The binder, a nanobody, covers a patch of ferredoxin formed mainly by two cysteine-bearing loops and the short helices beside them. The patch combines small and nonpolar residues, exposed backbone and several acidic side chains.

Target sequence: MADKADKVPENVPGPYYVDEECIACGICIETAPENFKMNEDGSKAYVYRQPETDEEIDTCEDALAECPVDAIGNDG

Starting nanobody: QVQLQESGGGLVQAGGSLRLSCAASGTSISDAVMGWYRQAPGKEREFVATIASDGRTKYADSVKGRFTISRDNAKNTVYLQMNSLKPEDTAVYYCAVWLRYYDYGFHVDDYWGQGTQVTVSS

Structure prediction before any mutation:
């Protein structure tokens, strides 16, 4: 389970976030490129823009569902 | 060059089992996340399972309890064991790998196999 107490610091405010379990695999960035990107040193992904459309919400939920280390939450 | 080759697809009766294999060449998968996706005719490609380099796994709700993803890093291969197959599992199954690069910054490239057909008859 992603833990909102452990959000990586680069996340913008909002329901979606990446936590410290992230292993920087890049799946979420490919799946939801309008919403996730890699931090400067490539160690963690983060949410740089919260989803604004139903399609973007669907792709963020796909990214959450696909993350093998459960580092993405929607309860932020 | 990175290549993924799926095998193990075929025709099977409902309730049966198949084991898919995905052999990688041109890279080691030891540090990579691997995954299985599928696409049925007229539908978008959908997530089936992922496995992290440390062995942690994630499954689509539609396959939980029936499918198991695993990896054998020594053989550079990922597997999908599919049990209790249903006609709605009929699809082309694709293997994927995500590789991280640090050559002048950071980026991730994804590579996909050509797919293997799984057909589940009633």
């Amino acid at each position: 389970m992603a833990d909102k107490a452990d959000k990586v610091p680069e996340n913008v405010p909002g329901p979606y976030y990446v936590d410290e379990e992230c292993i920087a695999c890049g799946i979420c960035i490919e799946t939801a490129p309008e919403n996730f990107k890699m931090n400067e040193d490539g160690s963690k992904a983060y949410v740089y823009r919260q989803p604004e459309t139903d399609e973007e919400i669907d792709t963020c939920e796909d990214a959450l569902a696909e993350c093998p280390v459960d580092a993405i939450g929607n309860d932020g | 060059q990175v290549q993924l080759q799926e095998s193990g697809g075929g025709l099977v009766q409902a309730g049966g089992s198949l084991r898919l294999s995905c052999a990688a060449s041109g890279t080691s998968i030891s540090d990579a996340v691997m995954g299985w996706y599928r696409q049925a005719p007229g539908k978008e490609r959908e997530f089936v399972a992922t496995i992290a380099s440390d062995g942690r796994t994630k499954y689509a709700d539609s396959v939980k309890g029936r499918f198991t993803i695993s990896r054998d890093n020594a053989k550079n291969t990922v597997y999908l064991q599919m049990n209790s197959l249903k006609p709605e599992d009929t699809a082309v199954y694709y293997c994927a790998v995500w590789l991280r690069y640090y050559d002048y910054g950071f980026h991730v490239d994804d590579y996909w196999g050509q797919g293997t057909q799984v057909t589940v008859s009633s």

Residues are numbered sequentially along each chain, not by an antibody scheme. All structures and effects described here come from computation, not from experiment. Each step mutates the best design so far, called the parent, and is compared with it.

## Step 1: D110R

D110R, in CDR3, is predicted to be strongly deleterious. The parent's Asp110 lies against the target's Glu30, putting two negative charges close together. Arginine might be expected to relieve that repulsion, but the variant cannot be placed reliably on the target, so no contacts explain the result.

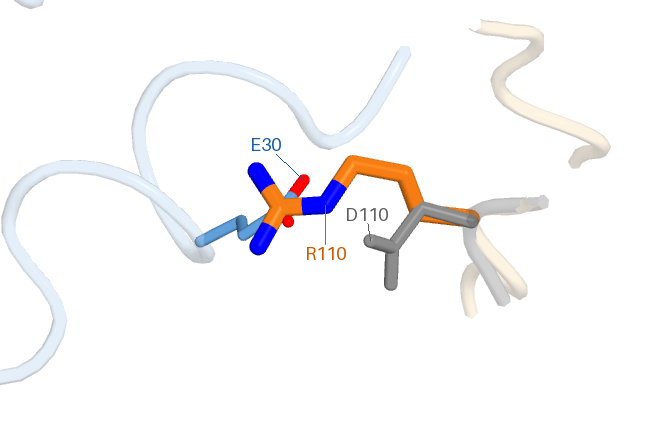
D110R laid onto the parent's pose, with the old side chain in gray, the new one in orange and the target's Glu30 in blue. These views use one predicted model apiece and draw its polar contacts as dashes; the discussion ignores those that don't recur across predictions.

## Step 2: T57S

The CDR2 mutation T57S is predicted to boost binding. Threonine and serine both only graze the target's Pro68, while the binder's framework residue Phe47 gains a contact with the target's Ala65. Losing a methyl group may let the nanobody settle a little differently, an indirect effect. This variant becomes the parent.

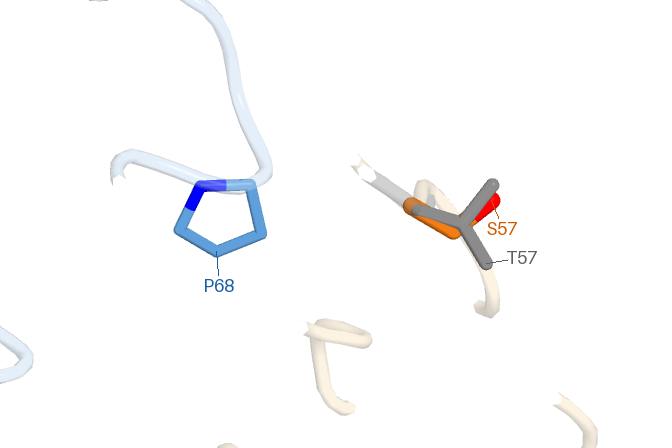
T57S beside the target's Pro68.

## Step 3: I51V and A52S

With I51V and A52S in CDR2, the design is a far poorer predicted binder. In the parent, Ile51 hardly reaches the target's Pro68, whereas Ala52 rests against it. The variant has no dependable modelled position. A hydroxyl may be unwelcome next to the nonpolar proline ring, but this step cannot separate the two mutations.

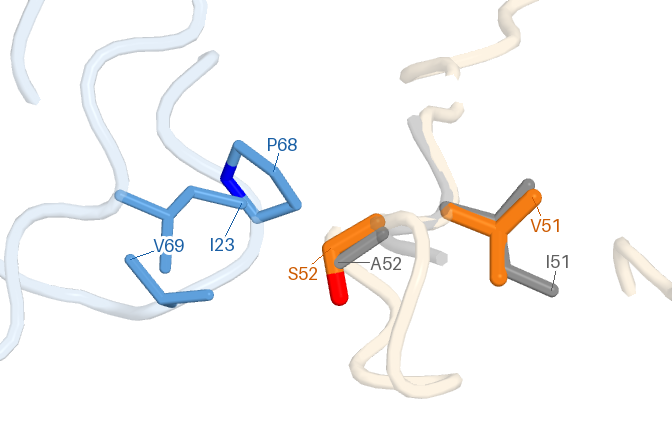
I51V and A52S laid onto the parent's pose, with the target's Ile23, Pro68 and Val69.

## Step 4: R100P and D110R

Pairing R100P with D110R in CDR3 has a positive predicted effect. Arg100 hydrogen-bonds to the backbone of the target's Ile23; Pro100 gives that up and just brushes the target's Ala24 and Cys25. Arg110 replaces the like-charge pairing at the target's Glu30 with a salt bridge. The binder's Phe106 trades contact with the target's Gly42 for Gly26 and Ile29, and the binder's Lys58 stops packing against the target's Ala65 and Cys67.

Since D110R alone fares badly in step 1, its value seems to depend on context. Proline may shape the loop to allow the salt bridge, or removing Arg100 may avoid crowding positive charges, though Ser57 is also new since that step. Both mutations are carried forward.

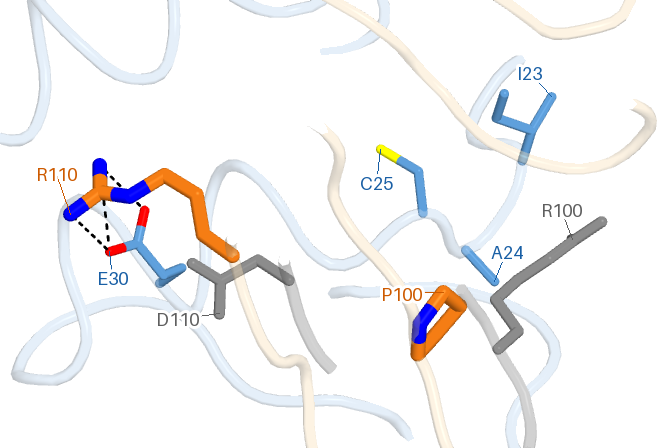
R100P and D110R with the target's Ile23, Ala24, Cys25 and Glu30.

## Step 5: S57T and F106Y

S57T in CDR2 and F106Y in CDR3 are together predicted to diminish binding. Tyr106 keeps the phenylalanine's contacts with the target's Gly26, Ile29 and Met38 and adds hydrogen bonds to the backbone of Ala24 and Gly26. The binder's Tyr102 also bonds to the backbone of the target's Gly42. These bonds may not repay the cost of taking polar groups out of water, or the loss may simply come from undoing step 2. Neither mutation is kept.

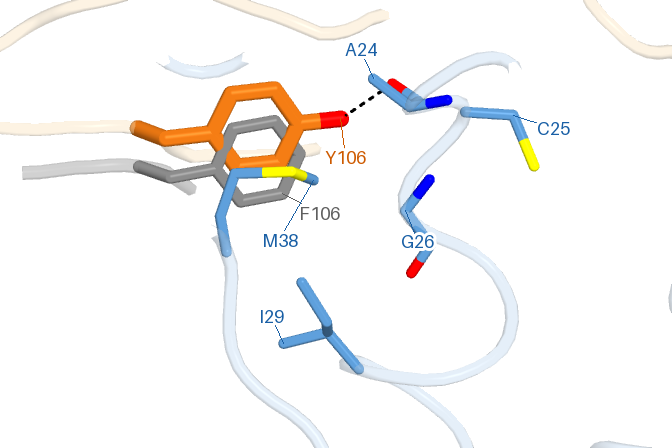
F106Y among the target's Ala24, Cys25, Gly26, Ile29 and Met38.

## Step 6: A52S

On its own, A52S is predicted to be highly deleterious. Alanine's methyl group sits on the target's Pro68, and with serine there is no trustworthy placement of the nanobody. The site probably has little tolerance for added polarity or bulk, which could also account for step 3.

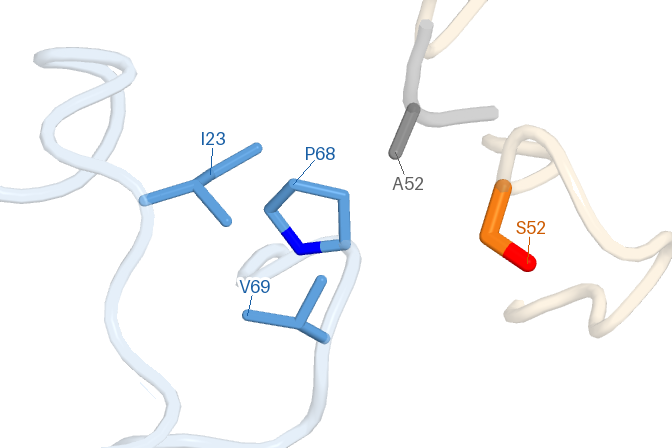
A52S near the target's Ile23, Pro68 and Val69.

## Step 7: S57M

With S57M in CDR2, the nanobody is predicted to bind more weakly. Methionine, like serine, only skims the target's Pro68, although the binder's Lys58 regains contact with the target's Cys67. The longer side chain finds nothing more to hold, and the contacts do not explain the loss. Ser57 stays.

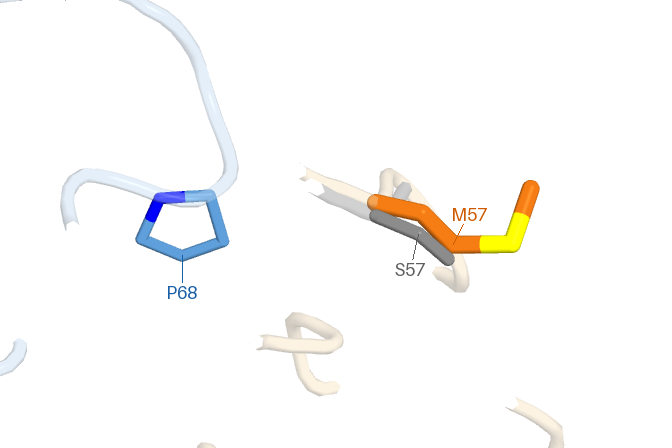
S57M next to the target's Pro68.

## Step 8: V108A

The predicted effect of V108A, in CDR3, is strongly negative. Valine lies against the target's Gly26 and Glu30, while alanine makes no lasting contact. Elsewhere, the binder's Val33 and Phe47 lose the target's Ile27 and Ala65, respectively, and the binder's Tyr37 loses its hydrogen bond to the target's Glu66. Valine seems to fill the space over the glycine and help seat the wider interface.

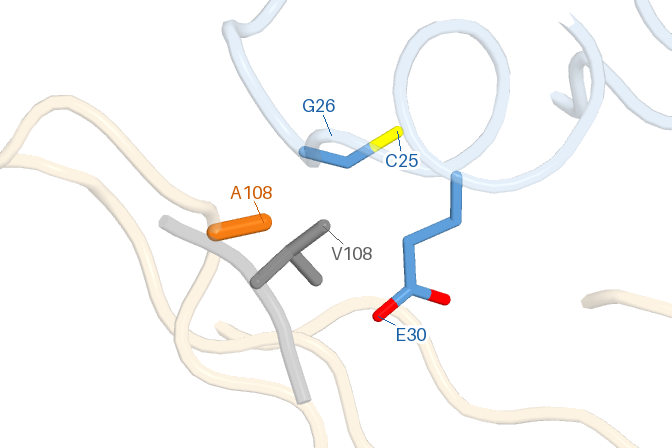
V108A with the target's Cys25, Gly26 and Glu30.

## Step 9: W98E

W98E, in CDR3, is predicted to diminish binding sharply. Tryptophan covers the target's Ile27 and hydrogen-bonds to its Glu30; the glutamate variant cannot be positioned with confidence. A likely reason is that it removes a broad nonpolar surface and replaces a hydrogen-bond donor with a negative charge near another acid.

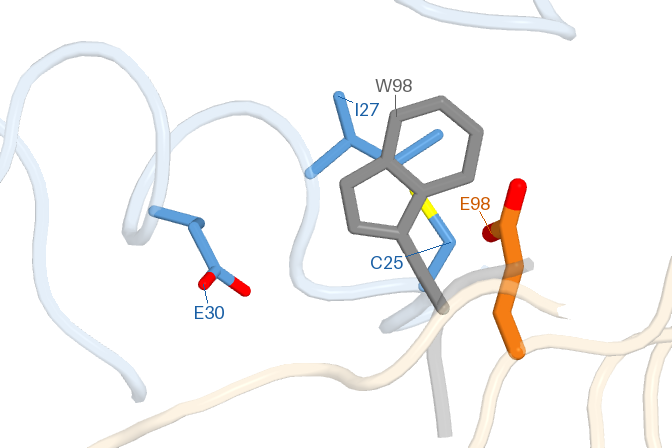
W98E with the target's Cys25, Ile27 and Glu30.

## Step 10: T50V

Introducing T50V in CDR2 gives a much poorer predicted binder. Thr50 hydrogen-bonds to the backbone of the target's Glu66. Valine has nearly the same shape but lacks the hydroxyl, and no convincing complex emerges with it. This suggests that the hydrogen bond is an important anchor.

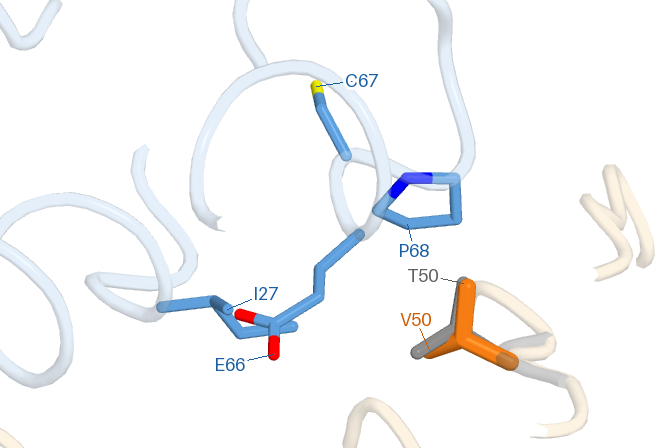
T50V laid onto the parent's pose, with the target's Ile27, Glu66, Cys67 and Pro68.

## Step 11: I51Q and R110D

The combination of I51Q in CDR2 and R110D in CDR3 is predicted to be deleterious. Gln51, like isoleucine, makes only marginal contact with the target's Pro68. Asp110 exchanges the salt bridge with the target's Glu30 for a like-charge pairing, and the binder's Phe106 loses the target's Gly26. The charge reversal is the more visible explanation, but I51Q may contribute.

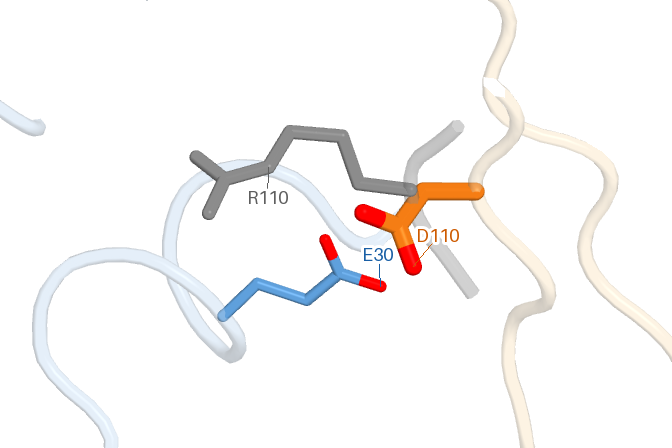
R110D opposite the target's Glu30.

## Step 12: R56S

After the CDR2 mutation R56S, the design is predicted to bind far more weakly. Arg56 forms a salt bridge with the target's Glu21 and lies along Val69, whereas the short, neutral serine scarcely reaches Pro68 and Val69. The binder's Lys58 and Trp98 gain packing with the target's Pro68 and Glu30, respectively, but this apparently cannot replace arginine's charge and reach.

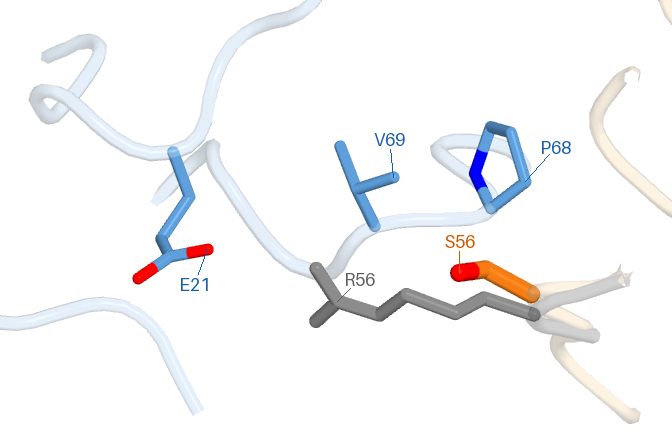
R56S with the target's Glu21, Pro68 and Val69.

## Step 13: I51F

I51F, in CDR2, has a large negative predicted effect. Ile51 has only glancing contact with the target's Pro68, yet the phenylalanine variant yields no reliable arrangement of the two proteins. Direct contacts do not explain this. Isoleucine may support the shape of CDR2 from within the nanobody, in a way an aromatic ring cannot.

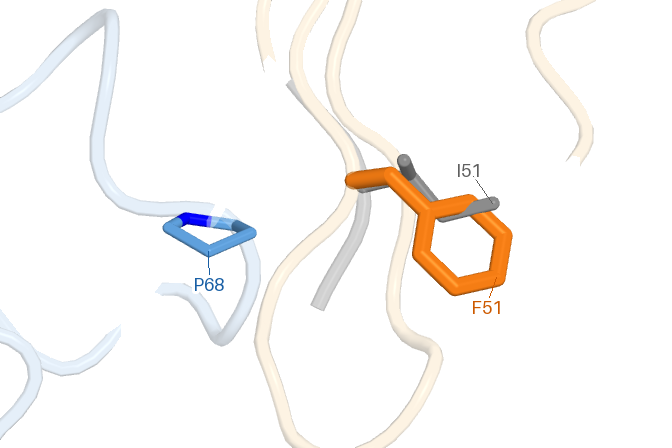
I51F laid onto the parent's pose, near the target's Pro68.

## Step 14: W98Y and D109E

A variant carrying W98Y and D109E in CDR3 is a poorer predicted binder. Tyr98 keeps the contact with the target's Ile27 but not the hydrogen bond to Glu30, and the binder's Tyr37 loses its bond to the target's Glu66. Neither acid at position 109 engages the target consistently. The contacts point toward the loss of tryptophan, although D109E cannot be excluded.

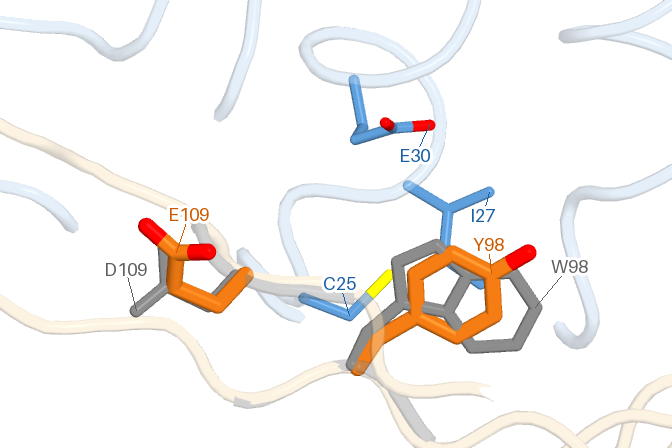
W98Y and D109E with the target's Cys25, Ile27 and Glu30.

## Step 15: A52L

A52L, in CDR2, is predicted to diminish binding greatly. Leucine retains alanine's contact with the target's Pro68 and also reaches Ile23. However, the binder's Val33 comes away from the target's Cys25 and Pro68, and the binder's Arg56 loses its salt bridge with the target's Glu21. The larger side chain appears to act as a wedge, gaining contact at its neighbours' expense.

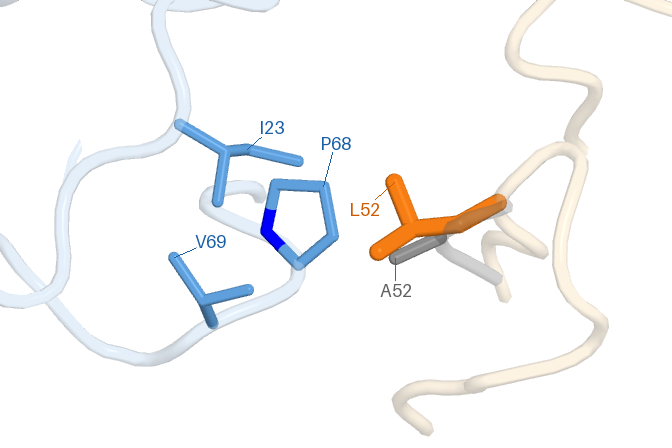
A52L beside the target's Ile23, Pro68 and Val69.

## Step 16: A52V and W98M

Together, A52V in CDR2 and W98M in CDR3 are predicted to be severely deleterious. Val52 touches the target's Ile23 as well as Pro68, and Met98 holds the target's Ile27 without bonding to Glu30. The binder's Val33 again loses the target's Pro68, and its Tyr37 and Thr50 lose their hydrogen bonds to the target's Glu66. Crowding at position 52 and the missing tryptophan are both plausible causes.

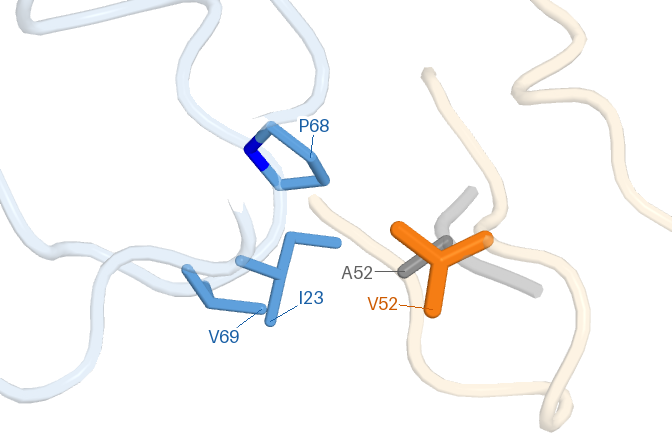
A52V beside the target's Ile23, Pro68 and Val69.

## The resulting design

The best design is the one from step 4, carrying T57S, R100P and D110R. It is a far better predicted binder than the starting nanobody, and its interface is modelled with moderate confidence.

Final sequence: QVQLQESGGGLVQAGGSLRLSCAASGTSISDAVMGWYRQAPGKEREFVATIASDGRSKYADSVKGRFTISRDNAKNTVYLQMNSLKPEDTAVYYCAVWLPYYDYGFHVDRYWGQGTQVTVSS

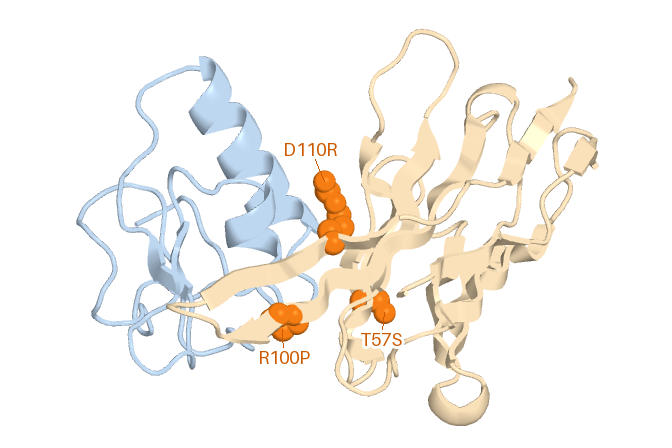
The whole final complex, with the target in pale blue, the binder in pale orange and the side chains that differ from the start as orange spheres.

## What this target wants

The predictions favor a close nonpolar fit over the target's loops and the adjoining helix. The binder's Val33 meets the target's Cys25, Ile27 and Pro68, and its small Ala52 fits against Pro68. In CDR3, Phe106 covers the target's Gly26, Ile29 and Met38, Val108 supplies bulk over Gly26, and Trp98 both covers Ile27 and bonds to Glu30.

Around this core, they favor positive charges and hydrogen-bond donors. The binder's Arg56, Lys58 and Arg110 pair with the target's Glu21, Asp70 and Glu30, respectively, although Arg110 is favored only in a design that also has Pro100 and Ser57. The binder's Thr50 and Tyr37 offer hydroxyls to the target's Glu66. Val33, Tyr37 and Lys58 are never mutated, so their roles rest on modelled contacts alone.

The predictions disfavor a larger or polar side chain at binder position 52, an acid at 98, shortening at 56 or 108, and loss of the hydroxyl at 50. Even positions with little target contact call for care: isoleucine is preferred at 51 and serine at 57. Extra contacts alone are no sign of a better predicted binder, especially when they displace existing ones.